A tyrosine on the helical face of the target, an ArsR family transcriptional regulator from Bacteroidota, offered a binder three things at once: a ring to lie against, a hydroxyl and an accessible backbone. The binder was a 124-residue nanobody. Its structures and binding effects all came from evaluating computer-modelled complexes, and none was measured.

Target: MNTKKHLPMCGTQIDRATRMVRAYKHPNRYEIIGRLLRHGKLSSGEIASYLKLEEHYISEQLDILCRNGLVTVEGFGEQRYFAANEARLQVLKKCVAVFNNSASN

Starting nanobody: QVQLVESGGGLVQAGDSLTLSCAASGRTDSIKAMGWFRQHPGKEREFVASILWFFGYTYYADSVKGRFTISRDDVKNMVYLQMNSLKPEDTAVYYCAAARSFRLLDRAEKYDYWGQGTQVTVSS

Predicted structure:
């Protein structure tokens, strides 16, 4: 029988997409992204103040977001400023739409 | 090229509710956010509310938090502003706006497309 013409994404691409979705699918990381979209570039201290959460915890969440490309960072050490990665958020939106269509199959 | 058409404005009494609607048409696939601004007589436009076209983020001016709700219908490309507990100081021309950007959406210069405006008048 003929095999299907659709080729699956390679394992590395699927793994990266899954990690990106998981990084975003967290209440505090969702809120962090929202603040960065509204205010632009913020420090971890400013984000912690907005969300009324402990700054060390916010720094850990920001590192997760940065490692997964959803947040960009400027500066060094403890003088870091963070911004939402608009291009990656658009990719995330497309990935969620594709997963939803596939799930409905 | 995107066209925005507001409706729902009018004259109401203090304490009343009113819902504004904004229909987007044309090349809407580039729109990443929509919002509402208002302009009081003799003043600059001020931010009221915005909503991102993905993930449902909403943002409100402090003066309307808890009273106004922005929402959208993705299928119809509609944005709504539900205004409750209206006050005379809410009297203004209300504008719908759309942006191709996600950032700094409380600034009017970040919006690329604008509607014609609809008058809301709240009498004492």
């Amino acid at each position: 029988m003929n095999t299907k013409k659709h080729l699956p994404m390679c394992g590395t691409q699927i793994d990266r997409a899954t990690r990106m979705v998981r990084a975003y699918k967290h209440p505090n990381r969702y809120e962090i992204i929202g603040r960065l979209l509204r205010h632009g570039k913020l420090s971890s201290g400013e984000i912690a103040s907005y969300l009324k959460l402990e700054e060390h915890y916010i720094s850990e969440q920001l590192d997760i977001l940065c490692r997964n490309g959803l947040v960009t960072v400027e500066g060094f050490g403890e003088q870091r400023y963070f911004a939402a990665n608009e291009a990656r958020l658009q990719v995330l939106k497309k990935c969620v739409a594709v997963f939803n269509n596939s799930a409905s199959n | 090229q995107v066209q925005l058409v507001e409706s729902g404005g009018g004259l109401v009494q203090a304490g009343d509710s009113l819902t504004l609607s904004c229909a987007a048409s044309g090349r809407t696939d580039s729109i990443k956010a929509m919002g509402w601004f208002r302009q009081h007589p003799g003043k600059e436009r001020e931010f009221v509310a915005s909503i991102l076209w993905f993930f449902g983020y909403t943002y409100y001016a402090d003066s309307v938090k808890g009273r106004f709700t922005i929402s959208r219908d993705d299928v119809k490309n509609m944005v709504y502003l539900q205004m409750n507990s209206l006050k005379p100081e809410d009297t203004a021309v209300y504008y719908c706006a759309a942006a191709r950007s996600f950032r700094l959406l409380d600034r009017a210069e970040k919006y690329d497309y604008w509607g014609q405006g609809t008058q809301v008048t709240v009498s004492s």

Numbering ran sequentially along each chain, without an antibody scheme. The tyrosine was target Y30. In the starting model, nanobody CDR2 residues F54, F55, Y57 and Y59 covered it and the surrounding helices, while CDR3 residues F102, R103 and L104 reached the regions around target L37 and E86. All substitutions were in the nanobody, and each round was compared with the parent, the best design up to that point.

## Round 1: F55S/L104A

F55S/L104A gave a predicted loss. F55 had rested against target Y24, L92 and K93, with its backbone hydrogen-bonded to Y30. L104 had touched target H39 and shared a backbone hydrogen bond with L37. The variant could not be placed reliably. Both substitutions removed nonpolar bulk, but their effects could not be separated.

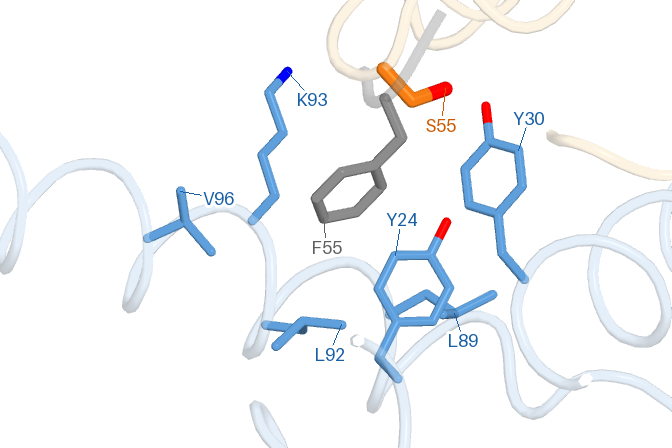
F55S near target Y24, Y30, L92 and K93, with the variant overlaid on the earlier pose, the old side chain gray, the new one orange and target residues blue. Dashes in these pictures mark polar contacts in a single prediction; the text counts only contacts that most of the models share.

## Round 2: Y57F

Y57F was predicted to impair binding. The tyrosine had lain against target Y24, Y30, I33, G34 and L37, hydrogen-bonding to Y24 and the Y30 backbone. Phenylalanine kept the ring without the hydroxyl, and no dependable pose emerged, suggesting that the polar group helped position CDR2.

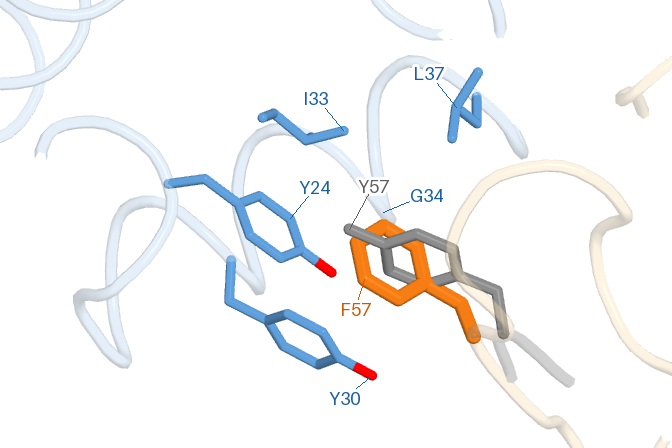
Y57F with target Y24, Y30, I33, G34 and L37.

## Round 3: S101Q/L104Q

S101Q/L104Q left predicted binding about the same. Neither serine nor glutamine at 101 made a steady target contact. Q104 gave up the contact with target H39, and its backbone bonded to R38 in place of L37. A main-chain bond needs no particular side chain, which may explain the tolerance. The starting design remained the parent.

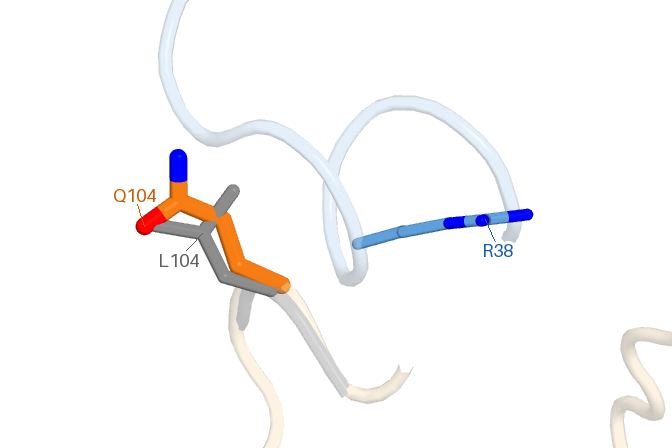
L104Q beside target R38, with the old binder overlaid on the new pose.

## Round 4: S101F

The S101F variant was a poorer predicted binder. This CDR3 serine had no lasting target contact to lose, yet the variant's pose became uncertain. The contacts did not explain it, although a bulky ring might have disturbed the loop.

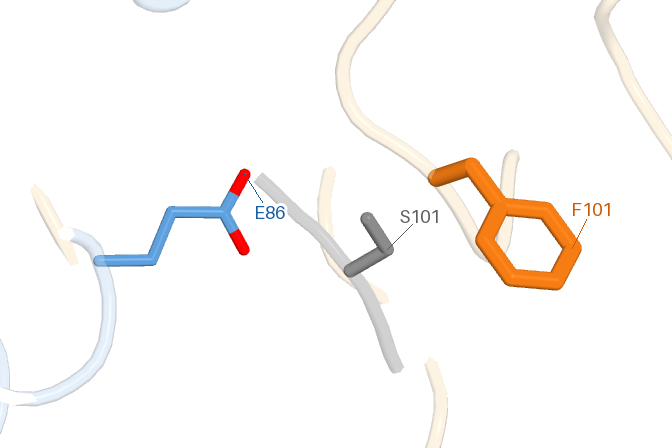
S101F near target E86.

## Round 5: W53V

W53V produced a predicted gain. The CDR2 tryptophan had only grazed target K93, and valine made no steady contact. Around it, F54 gained contact with target V96, Y59 with G34 and R103 with E86, while F55 lost K93. The smaller residue may have let its neighbours settle differently. This variant became the parent.

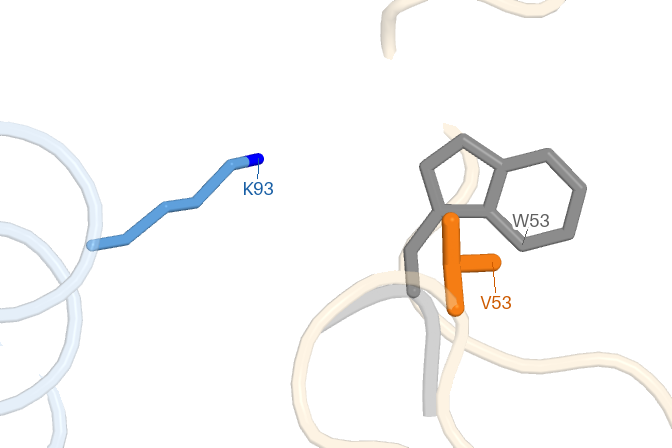
W53V near target K93.

## Round 6: Y59F/S101R

Y59F/S101R brought a large predicted loss, with no trustworthy pose. Y59 had hydrogen-bonded to the backbone of target G34 and leaned on G34 and R38, whereas S101 had just brushed E86. The missing hydroxyl was a plausible cause, but so was the long, charged arginine in CDR3.

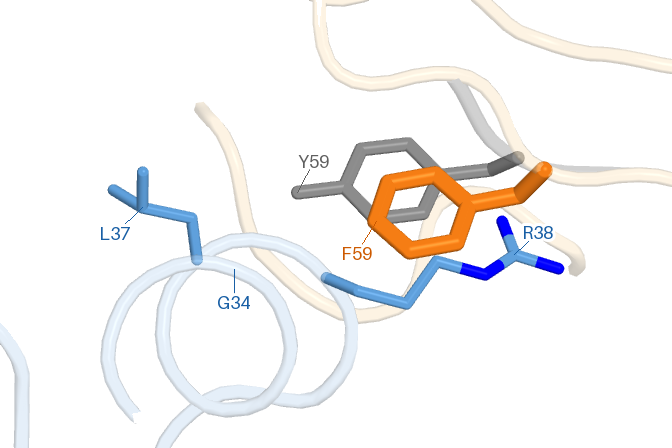
Y59F with target G34, L37 and R38.

## Round 7: Y57H

Y57H was predicted to impair binding severely. The tyrosine had linked target Y24 to the Y30 backbone while covering I33, G34 and L37. Histidine can also hydrogen-bond, but it is shorter, and the model found no convincing placement. In this parent, the smaller ring apparently could not do the same job.

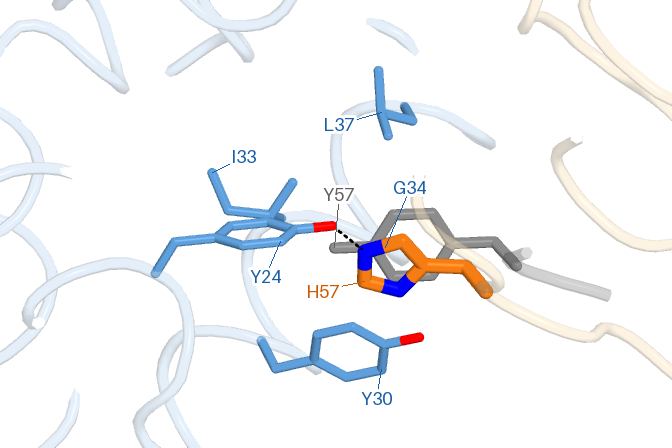
Y57H with target Y24, Y30, I33, G34 and L37.

## Round 8: Y57F

Y57F, now on the W53V parent, was a much poorer predicted binder. Removing the hydroxyl that served target Y24 and the Y30 backbone again left the pose unresolved. Nonpolar contact alone seemed insufficient here in either background.

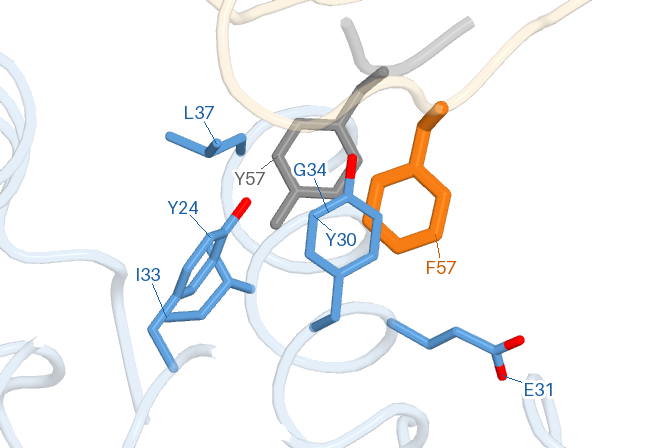
Y57F among target Y24, Y30, E31, I33, G34 and L37.

## Round 9: D29S

D29S made no appreciable difference to predicted binding. This CDR1 position had no persistent target contact as aspartate or serine, so its charge appeared to matter little. The parent was kept.

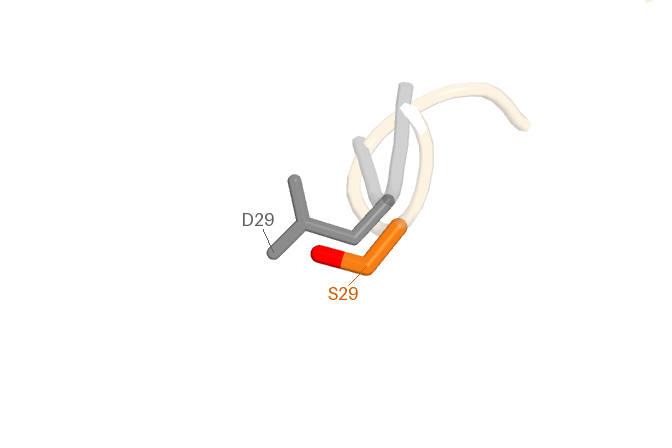
D29S, with no target residue close enough to be drawn.

## Round 10: D106E

For D106E, the result was a predicted loss. Both acids formed a salt bridge from CDR3 to target R38, but contacts shifted elsewhere. L52 gained target L37, F55 regained K93, and F54 traded V96 for Q90, while Y59 lost G34 and F102 lost Q90. The extra methylene may have preserved the charge pair at the expense of the wider fit.

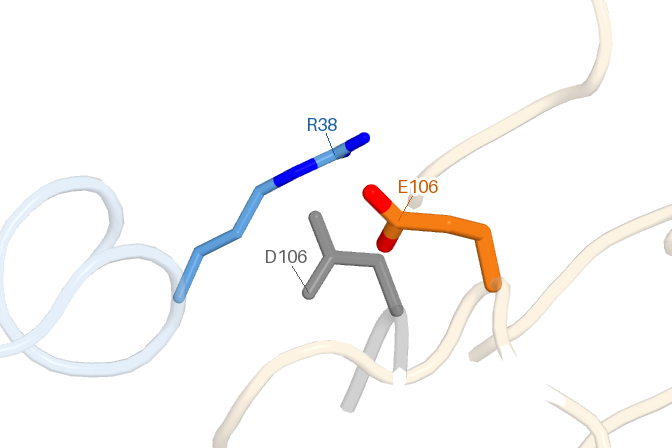
D106E beside target R38.

## Round 11: F102V

F102V led to a large predicted loss. The CDR3 phenylalanine had spanned target L37, E86, L89 and Q90, and the variant had no reliable pose. Valine is also hydrophobic, but was probably too short to bridge the two helices.

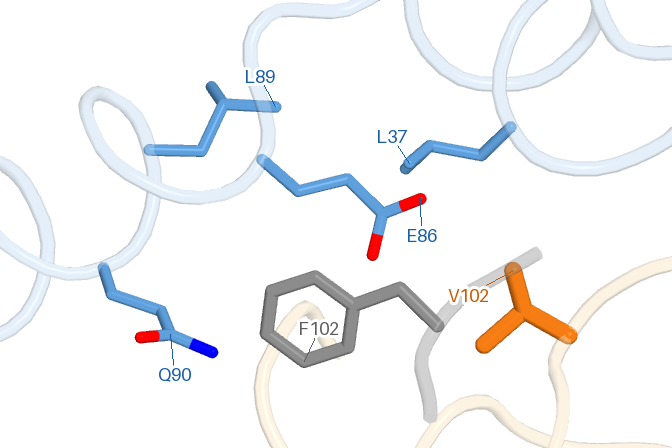
F102V with target L37, E86, L89 and Q90.

## Round 12: K32N/Y57H

K32N/Y57H gave a large predicted gain and became the parent. In CDR1, K32 had rested on target Q90, whereas N32 hydrogen-bonded to K93. H57 kept a hydrogen bond to target Y24, bonded through its own backbone to Y30, and touched Y30 and G34, covering less surface than tyrosine had.

Y57H alone had been a large predicted loss on the same parent in round 7, so K32N changed how histidine fared. Replacing a positive charge near target K93 with a hydrogen-bond acceptor may have steadied the complex. K32N was never tried alone, leaving open whether histidine contributed or was merely tolerated.

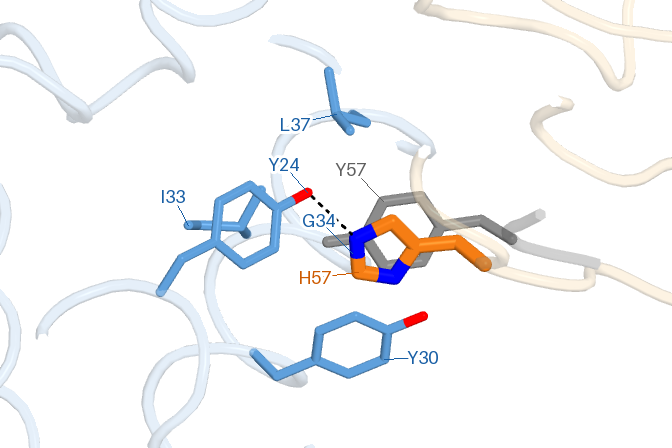
Y57H, from the double substitution, with target Y24, Y30, I33, G34 and L37.

## Round 13: F55L/F102P

F55L/F102P was predicted to impair binding heavily. F55 had covered target Y24, L89, L92 and K93, and F102 had covered E86, L89 and Q90. With both rings gone, the binder could not be positioned with any certainty. Proline also constrains the backbone, and neither substitution could be singled out.

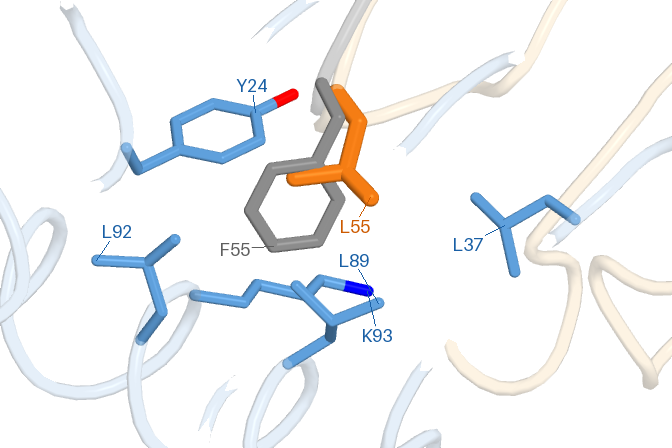
F55L with target Y24, L37, L89, L92 and K93.

## Round 14: H57F/L104K

The H57F/L104K variant was a far poorer predicted binder. F57 lay against target Y30, I33, G34 and L37 but lacked the hydrogen bonds to Y24 and Y30. K104 only skimmed target L37, H39 and G40, without the backbone bond to L37. Nanobody Y59 also lost contact with G34, and Y60 lost a backbone bond to R38. Either substitution could have contributed.

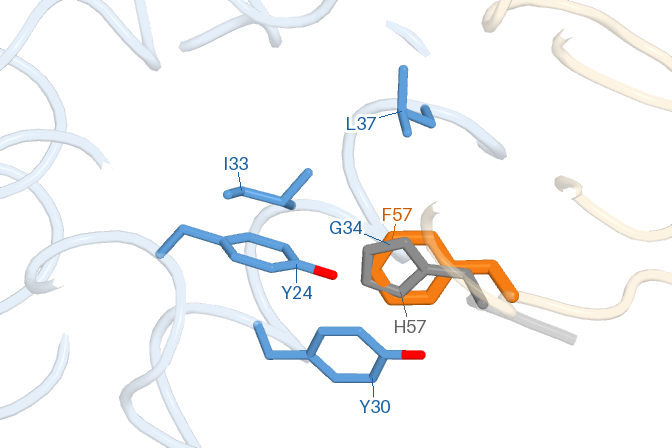
H57F, from the double substitution, with target Y24, Y30, I33, G34 and L37.

## Round 15: H57F

H57F alone caused a large predicted loss, so L104K was not needed to explain the previous result. The ring again added target I33 and L37 while the bonds to Y24 and Y30 disappeared, as did the Y60 bond to R38. A new backbone bond from F102 to target E86 and closer contact between D106 and R38 did not compensate. Hydrogen bonding at 57 seemed to outweigh extra nonpolar coverage.

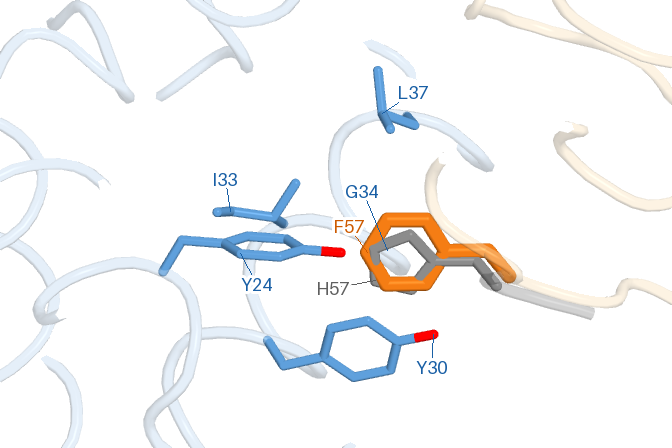
H57F with target Y24, Y30, I33, G34 and L37.

## Round 16: D29S/I31V

With D29S/I31V, predicted binding was essentially unchanged. Both CDR1 positions had lightly touched target K93. V31 still did, and S29 formed a backbone hydrogen bond to it, while Y60 lost its bond to R38. These changes may have offset each other, and the parent stayed.

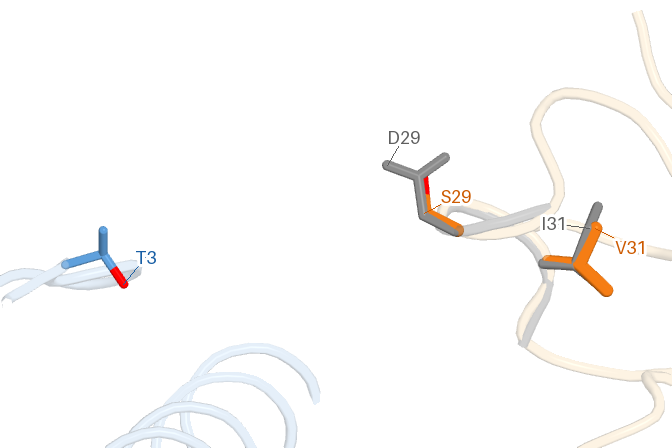
D29S/I31V near target T3.

## Round 17: L52V

L52V was predicted to improve binding and was carried forward. Leucine and valine at this CDR2 position both made only glancing contact with target L37. However, H57 now reached target I33 and L37, and the I31 backbone bonded to K93, although Y60 lost its bond to R38. Trimming the side chain may have let histidine sit closer while keeping its hydrogen bonds.

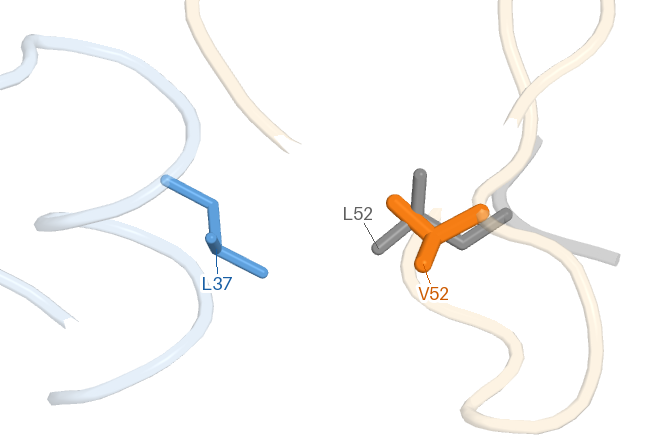
L52V near target L37.

## What the target wanted

The best design carried K32N/L52V/W53V/Y57H. It was a far better predicted binder than the start, with a confidently modelled interface.

Final nanobody: QVQLVESGGGLVQAGDSLTLSCAASGRTDSINAMGWFRQHPGKEREFVASIVVFFGHTYYADSVKGRFTISRDDVKNMVYLQMNSLKPEDTAVYYCAAARSFRLLDRAEKYDYWGQGTQVTVSS

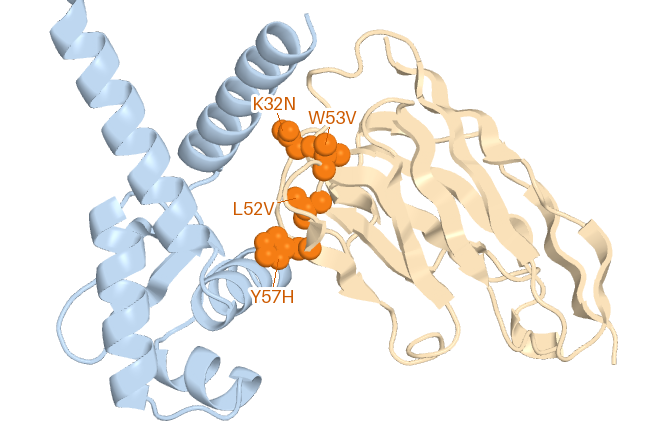
The final complex, with the target pale blue, the nanobody pale orange and side chains differing from the start shown as orange spheres.

The predictions favored a hydrogen-bonding ring at nanobody position 57, facing target Y24 and Y30. Tyrosine served with K32, while histidine did well only alongside N32, whose neutral amide bonded to target Q90 and K93 in the final model. They also favored valine over larger residues at 52 and 53, apparently for the fit of neighbouring positions.

Aromatic side chains carried much of the remaining interface: F54 on target K93 and V96, F55 on Y24, L89, L92 and K93, Y59 on G34 and R38, and F102 on E86, L89 and Q90. Of these, only F102 was tested by a single substitution. CDR3 added polar links, with S101 and R103 engaging target E86, the L104 backbone pairing with L37, and the short acid D106 bridging to R38. Positions 29 and 31 tolerated the modest changes tried, and 104 accepted glutamine alongside Q101.

The predictions argued against phenylalanine at 57 or 101, valine at 102 and glutamate at 106. On the weaker evidence of paired substitutions, they also favored keeping the ring of F55 and the hydroxyl of Y59.